Student: The target is a Transposase IS200-like domain-containing protein from a Clostridiales bacterium, possibly just one domain of it: MLKQRKNIRLRYFDYNSAGAYFVTFCTHNQDNILASFVGAIHESPEMILTDYGIIVDNIIKNLQYQNVSIPYYTVMPNHVHLVIIVNDNVVKNTRSIVSNVIGFIKMNASKQAHKIDENINVWQRGFYDHVIRDENDYISIVEYIQNNPLKWVLDKYYK

The starting design is a 64-residue minibinder: MSRVDLLAELAEAELIAIMKPHLAAIKRANENPTEETRRAAEEAFKQMIKEYFELREKYGRLAQ

Where does it sit?

Tutor: Its two helices lie across target strands bearing T24, H79, Y128 and H130, a helical stretch from S140 to Y157, and loops including F37 and Q124. Every structure and effect here is a prediction, and none rests on a binding measurement.

Student: What does L55F do in the binder's second helix?

Tutor: Predicted binding is essentially unchanged. Leucine has no steady partner, and although the larger ring reaches target V153, the contact brings no evident gain. The starting design remains the incumbent, the best so far.

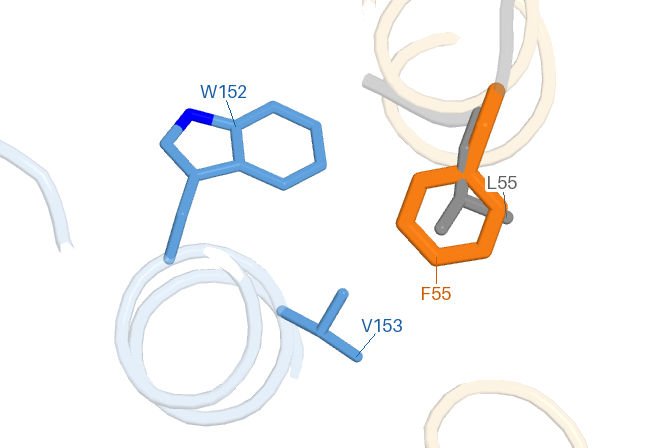
L55F beside target W152 and V153, with the old side chain gray, the new one orange and target residues blue. Dashes in these pictures mark polar contacts in a single prediction; the text counts only contacts that most of the models share.

Student: And E12Q, in the first helix?

Tutor: This mutant ranks higher and becomes the incumbent. Glutamate only grazes target F37, whereas glutamine rests against it, perhaps because a neutral amide is easier to bury beside an aromatic ring. Elsewhere, binder V4, A11 and Y52 gain contacts with target L154, W152 and N147, respectively.

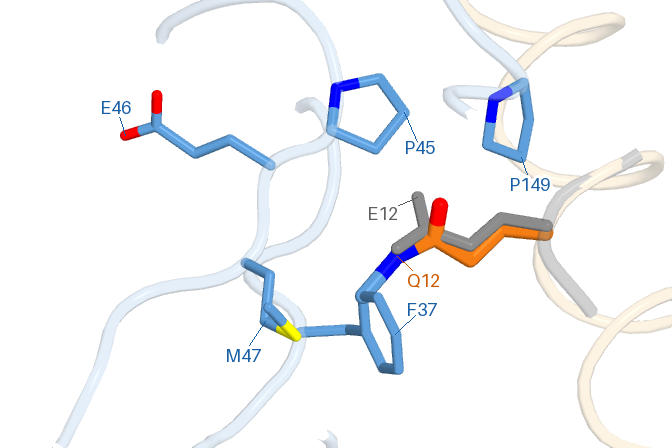
E12Q with target F37, P45 and P149.

Student: What about E42D, I49M and R56H together, all in the second helix?

Tutor: The ranking hardly moves, so none is kept. The shorter aspartate retains the hydrogen bond to target Y128 but loses the one to H130. Methionine extends beyond target Y144 to S140 and I141. Histidine stays against target W152 but gives up the salt bridge to E143. Gains and losses may be cancelling.

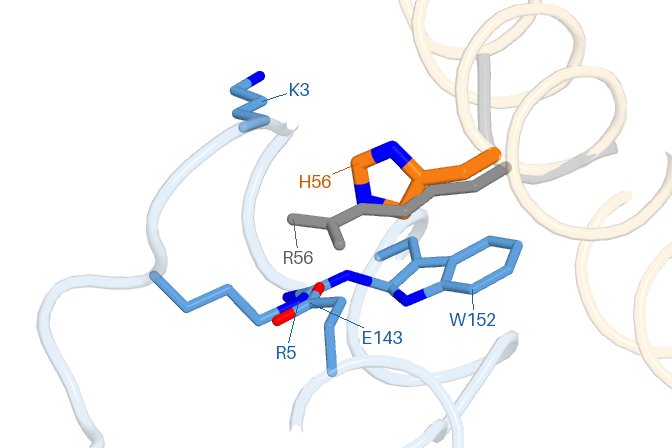
R56H with target E143 and W152.

Student: What happens with K27Q?

Tutor: Predicted binding holds level, and the incumbent stays. Both side chains lie against target Q124 from the first helix, so the positive charge seems dispensable.

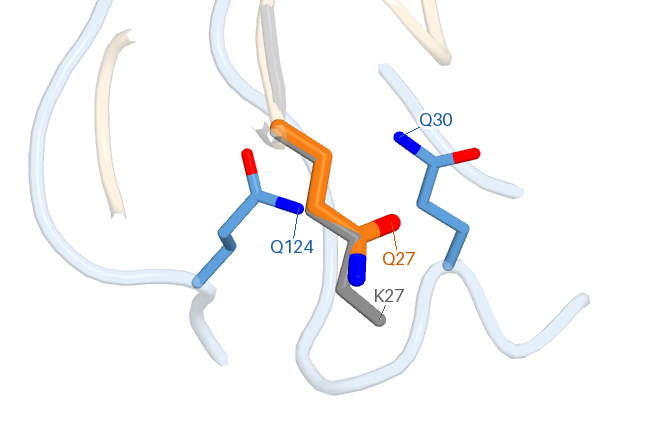
K27Q with target Q30 and Q124.

Student: And M1S, at the binder's very start?

Tutor: It is predicted to weaken binding. Neither residue holds a steady target contact, so there is no local explanation. Farther off, binder A11 leaves target W152 and binder M19 leaves target Y144. Methionine stays.

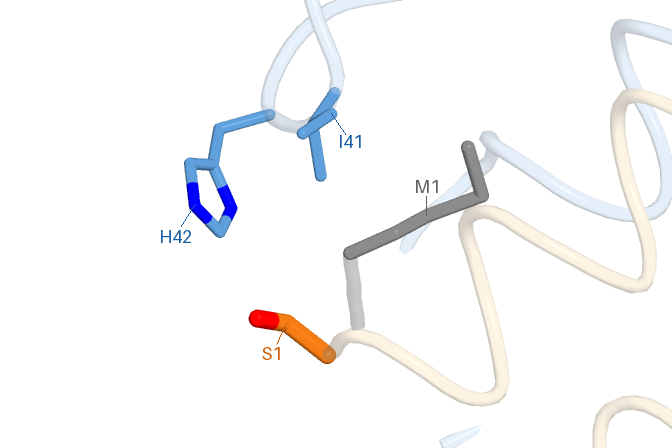
M1S near target I41 and H42, with the old binder laid onto the new pose.

Student: How does L23G fare?

Tutor: It ranks far lower. Leucine, in the first helix, sits against target H79 while its backbone hydrogen-bonds to target Q30. Glycine loses the H79 contact, and its backbone bonds to target Q124 instead. Removing the side chain probably leaves a gap, and glycine also tends to loosen helices.

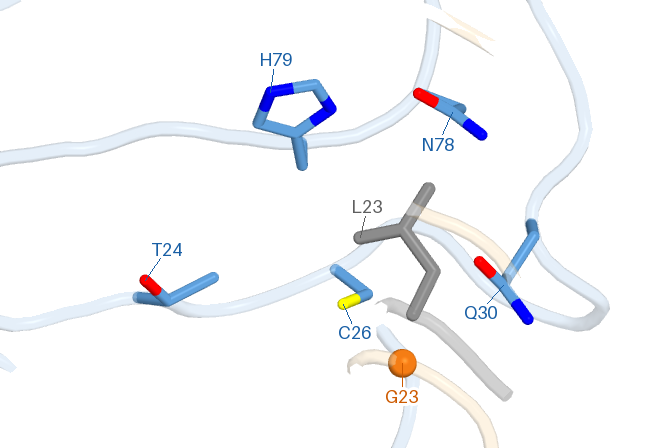
L23G with target C26, Q30 and H79.

Student: What does V4F do, early in the first helix?

Tutor: It makes no appreciable difference to the ranking. Valine touches target V153, L154 and Y157, and phenylalanine keeps only V153 and L154. This hydrophobic patch seems to accept a ring without rewarding it, so valine stays.

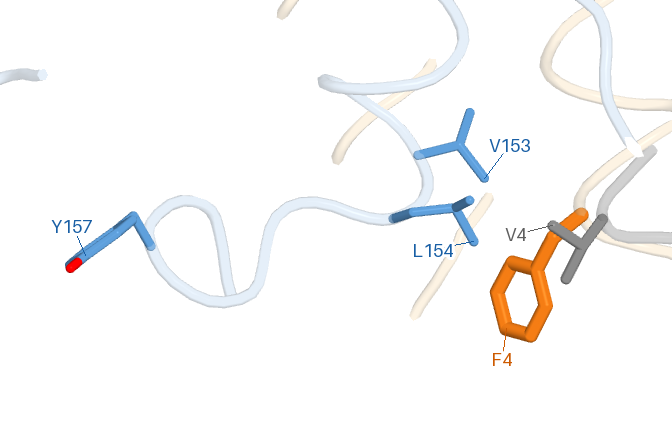
V4F with target V153, L154 and Y157.

Student: And E42Q?

Tutor: Predicted binding is much weaker. Glutamate hydrogen-bonds to target Y128 and H130, but glutamine makes neither bond and merely brushes D129. The binder also shifts, and its V4 and L7 come away from target V153. The two side chains are nearly the same size, which suggests that the charged carboxylate, a strong hydrogen-bond acceptor, is what matters.

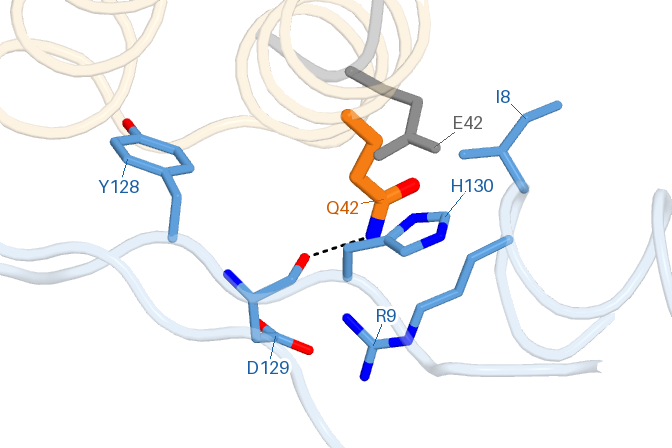
E42Q with target Y128, D129 and H130.

Student: R56E reverses a charge. What follows?

Tutor: The mutant ranks about level and is not adopted. The salt bridge to target E143 gives way to two negative charges close together, but glutamate hydrogen-bonds to target N147 and still touches W152. Either the new bond compensates or the bridge contributes little.

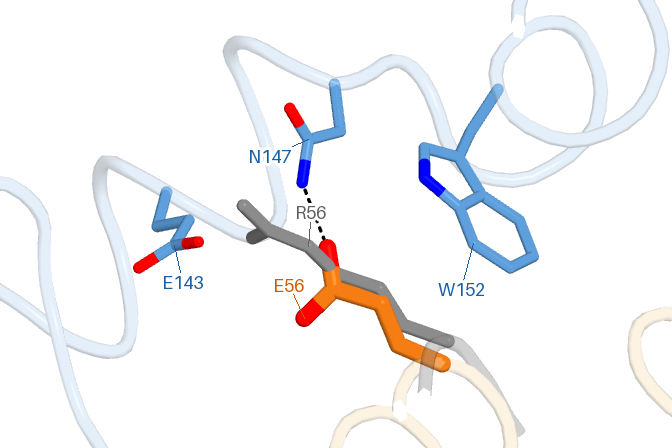
R56E with target E143, N147 and W152.

Student: What about A8M, in the first helix?

Tutor: Predicted binding is much the same, so alanine stays. Methionine keeps alanine's contacts with target P45 and L150 and adds V153 and L154. Binder V4 loses those same two residues, so this looks like one side chain taking over from another.

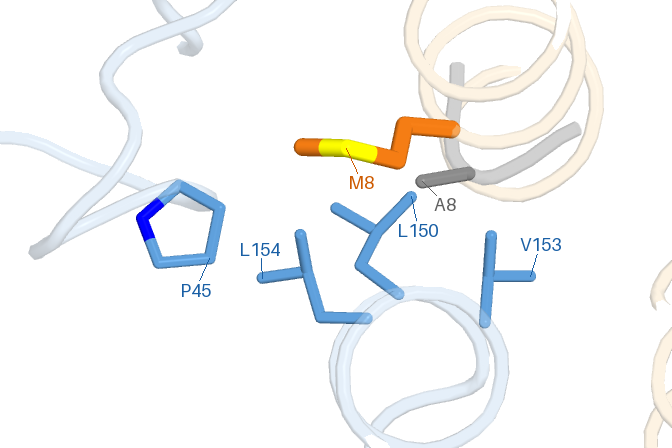
A8M with target P45, L150, V153 and L154.

Student: And I26M, farther along that helix?

Tutor: This replacement is predicted to weaken binding sharply. Isoleucine nestles against target T24 and Y128. Methionine touches these plus F25 and C26, while binder N30 loses its hydrogen bond to target Q124. A compact, branched side chain may fit this spot better than a long, flexible one, despite touching less.

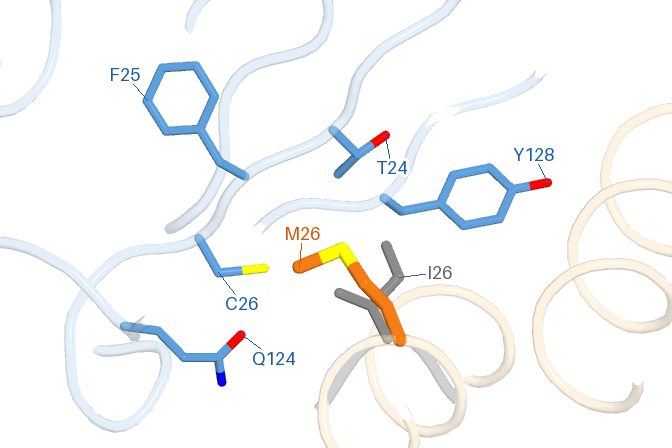
I26M with target T24, F25, C26 and Y128.

Student: How does A8K compare?

Tutor: It ranks lower than the incumbent. Lysine abandons target P45 and L150 to hydrogen-bond with Y158, and binder V4 and L7 lose target V153. Since methionine is tolerated here, the trouble is more likely a charge in a nonpolar patch than size.

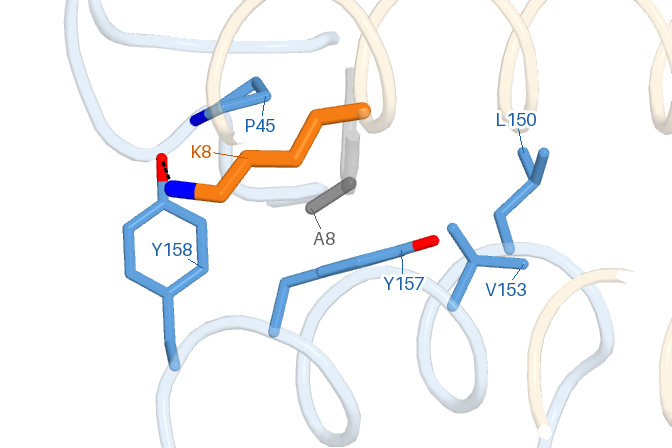
A8K with target P45, L150 and Y158.

Student: What does H22K do?

Tutor: The mutant falls far down the ranking. Histidine, in the first helix, lies against target Y128. With lysine, the binder cannot be placed reliably, so there are no new contacts to read. A flexible, charged chain may be a poor substitute for a flat ring there.

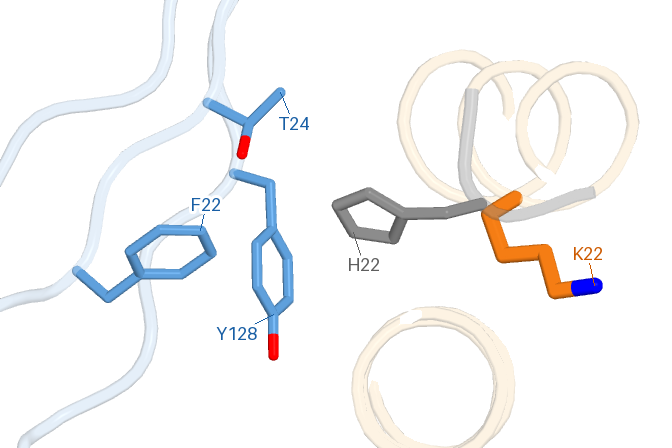
H22K with target F22, T24 and Y128.

Student: What about M19Q, K27Q and R56K together?

Tutor: Predicted binding is stronger, and the incumbent takes all three. In the first helix, Q19 exchanges methionine's nonpolar contacts with target M76 and Y144 for a hydrogen bond to Y144. Binder Q27 still meets target Q124, and binder K56 preserves the E143 salt bridge and W152 contact. Binder H22 also gains a hydrogen bond to target T24.

Student: Which replacement deserves the credit?

Tutor: That cannot be settled. K27Q alone is neutral on the previous incumbent, and M19Q alters its contacts most, but neither M19Q nor R56K appears by itself.

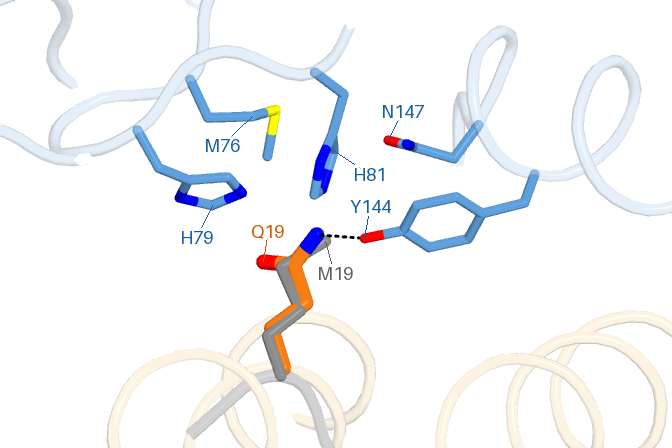
M19Q with target M76, H79 and Y144.

Student: What happens with E42T?

Tutor: It ranks lower. Threonine keeps the hydrogen bond to target Y128 but not the one to H130. Aspartate does likewise without a drop, though alongside other replacements, so threonine's lack of charge may matter as well as its short reach.

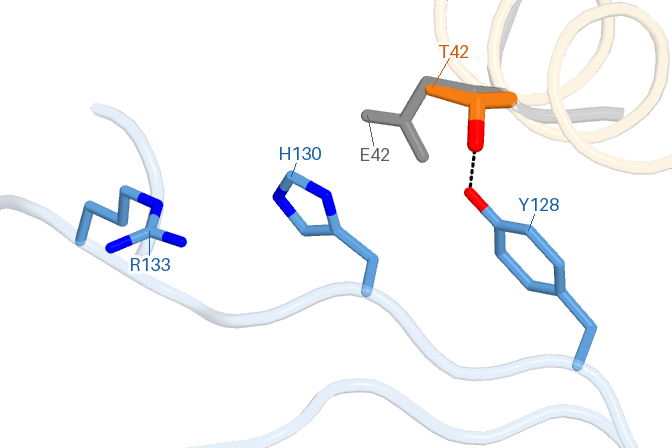
E42T with target Y128, H130 and R133.

Student: And E42G, Y52F and Y59R together, in the second helix?

Tutor: Predicted binding is far weaker, and no dependable placement emerges. Glycine removes the carboxylate that bonds to target Y128 and H130. Phenylalanine lacks the hydroxyl of Y52, which hydrogen-bonds to the backbone of target E143 and sits among Y144, N147 and W152. Binder Y59 only skims target W152 to begin with. The other mutants at position 42 make E42G a suspect, but the effects cannot be separated.

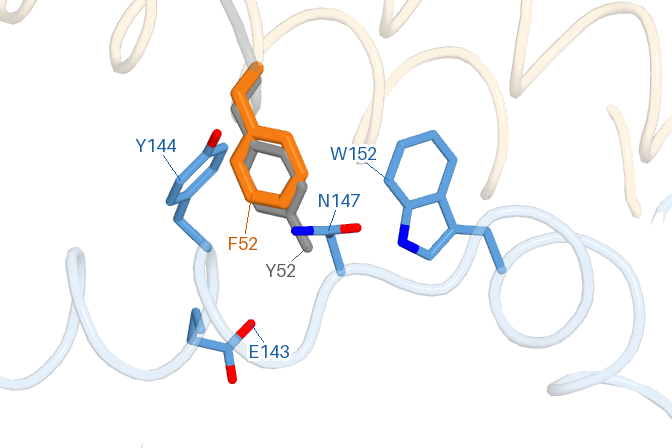
Y52F with target E143, Y144, N147 and W152, the mutant laid onto the earlier design's pose.

Student: What does L55F do on the present incumbent?

Tutor: This time it ranks lower. Leucine now touches target W152, and phenylalanine adds V153. Meanwhile binder V4 loses target V153 and L154, and binder D5 switches its hydrogen bond from target S44 to Y158. The ring may displace the start of the first helix, though its earlier neutrality shows that the cost depends on context.

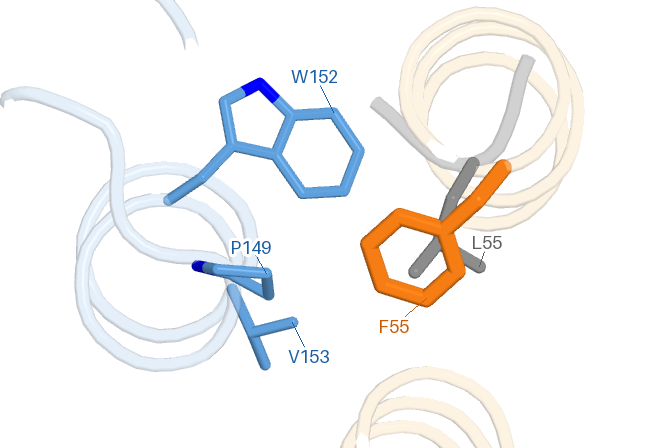
L55F with target P149, W152 and V153.

Student: How about L15A, in the first helix?

Tutor: It is predicted to weaken binding. Leucine spans target N147 and P149, while alanine reaches only P149, probably leaving the space underfilled. Binder V4 and D5 rearrange as in the previous mutant.

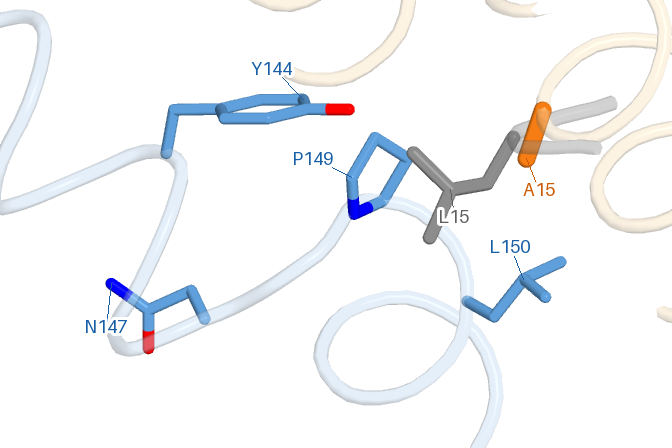
L15A with target Y144, N147 and P149.

Student: And K46H, in the second helix?

Tutor: The ranking stays about the same, so lysine remains. It has no steady target partner, and histidine makes only glancing contact with target H130.

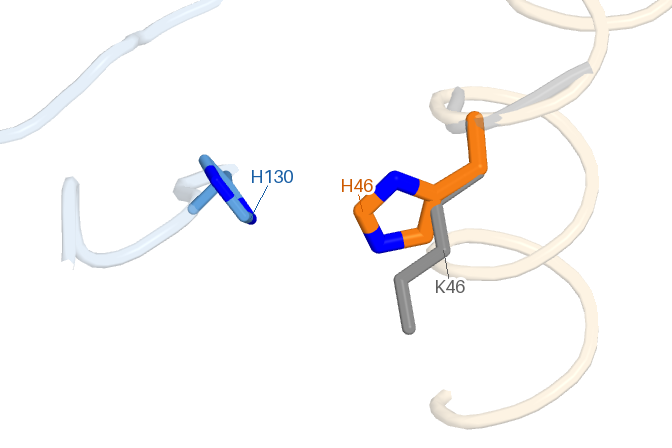
K46H with target H130.

Student: Which design is best overall?

Tutor: The one carrying E12Q, M19Q, K27Q and R56K. It ranks far higher than the start, and its interface is predicted with confidence: MSRVDLLAELAQAELIAIQKPHLAAIQRANENPTEETRRAAEEAFKQMIKEYFELKEKYGRLAQ

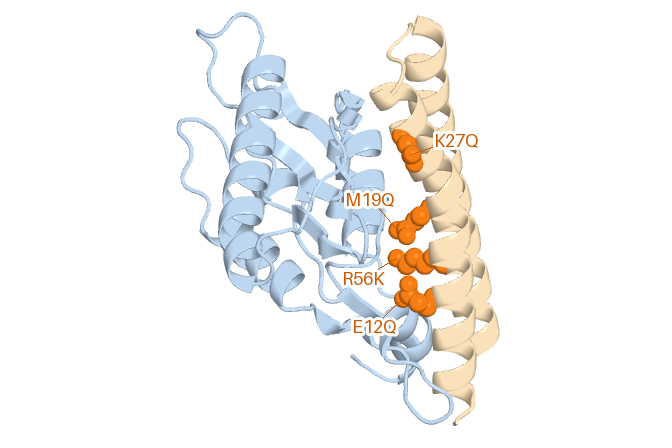
The final complex, with the target pale blue, the binder pale orange and side chains that differ from the start as orange spheres.

Student: What does this target want from a binder?

Tutor: The predictions favor a binder built around target Y128, with glutamate at 42 bonding to it and H130, histidine at 22 and compact isoleucine at 26. They favor leucines at 23, against target H79, and at 15, against target N147 and P149. Binder F45 and Y52 also make broad contacts, though neither is changed on its own.

Neutral glutamine is preferred to glutamate at 12, beside target F37, and glutamine at 19 may help by bonding to target Y144. Nonpolar residues suit binder positions 4 and 8, while 27, 46 and 56 appear forgiving.

The changes to avoid are removing the acid at 42, shrinking 15 or 23, and placing lysine at 8 or 22, methionine at 26, serine at 1 or, in the final design, phenylalanine at 55. Touching more of the target does not by itself make predicted binding stronger.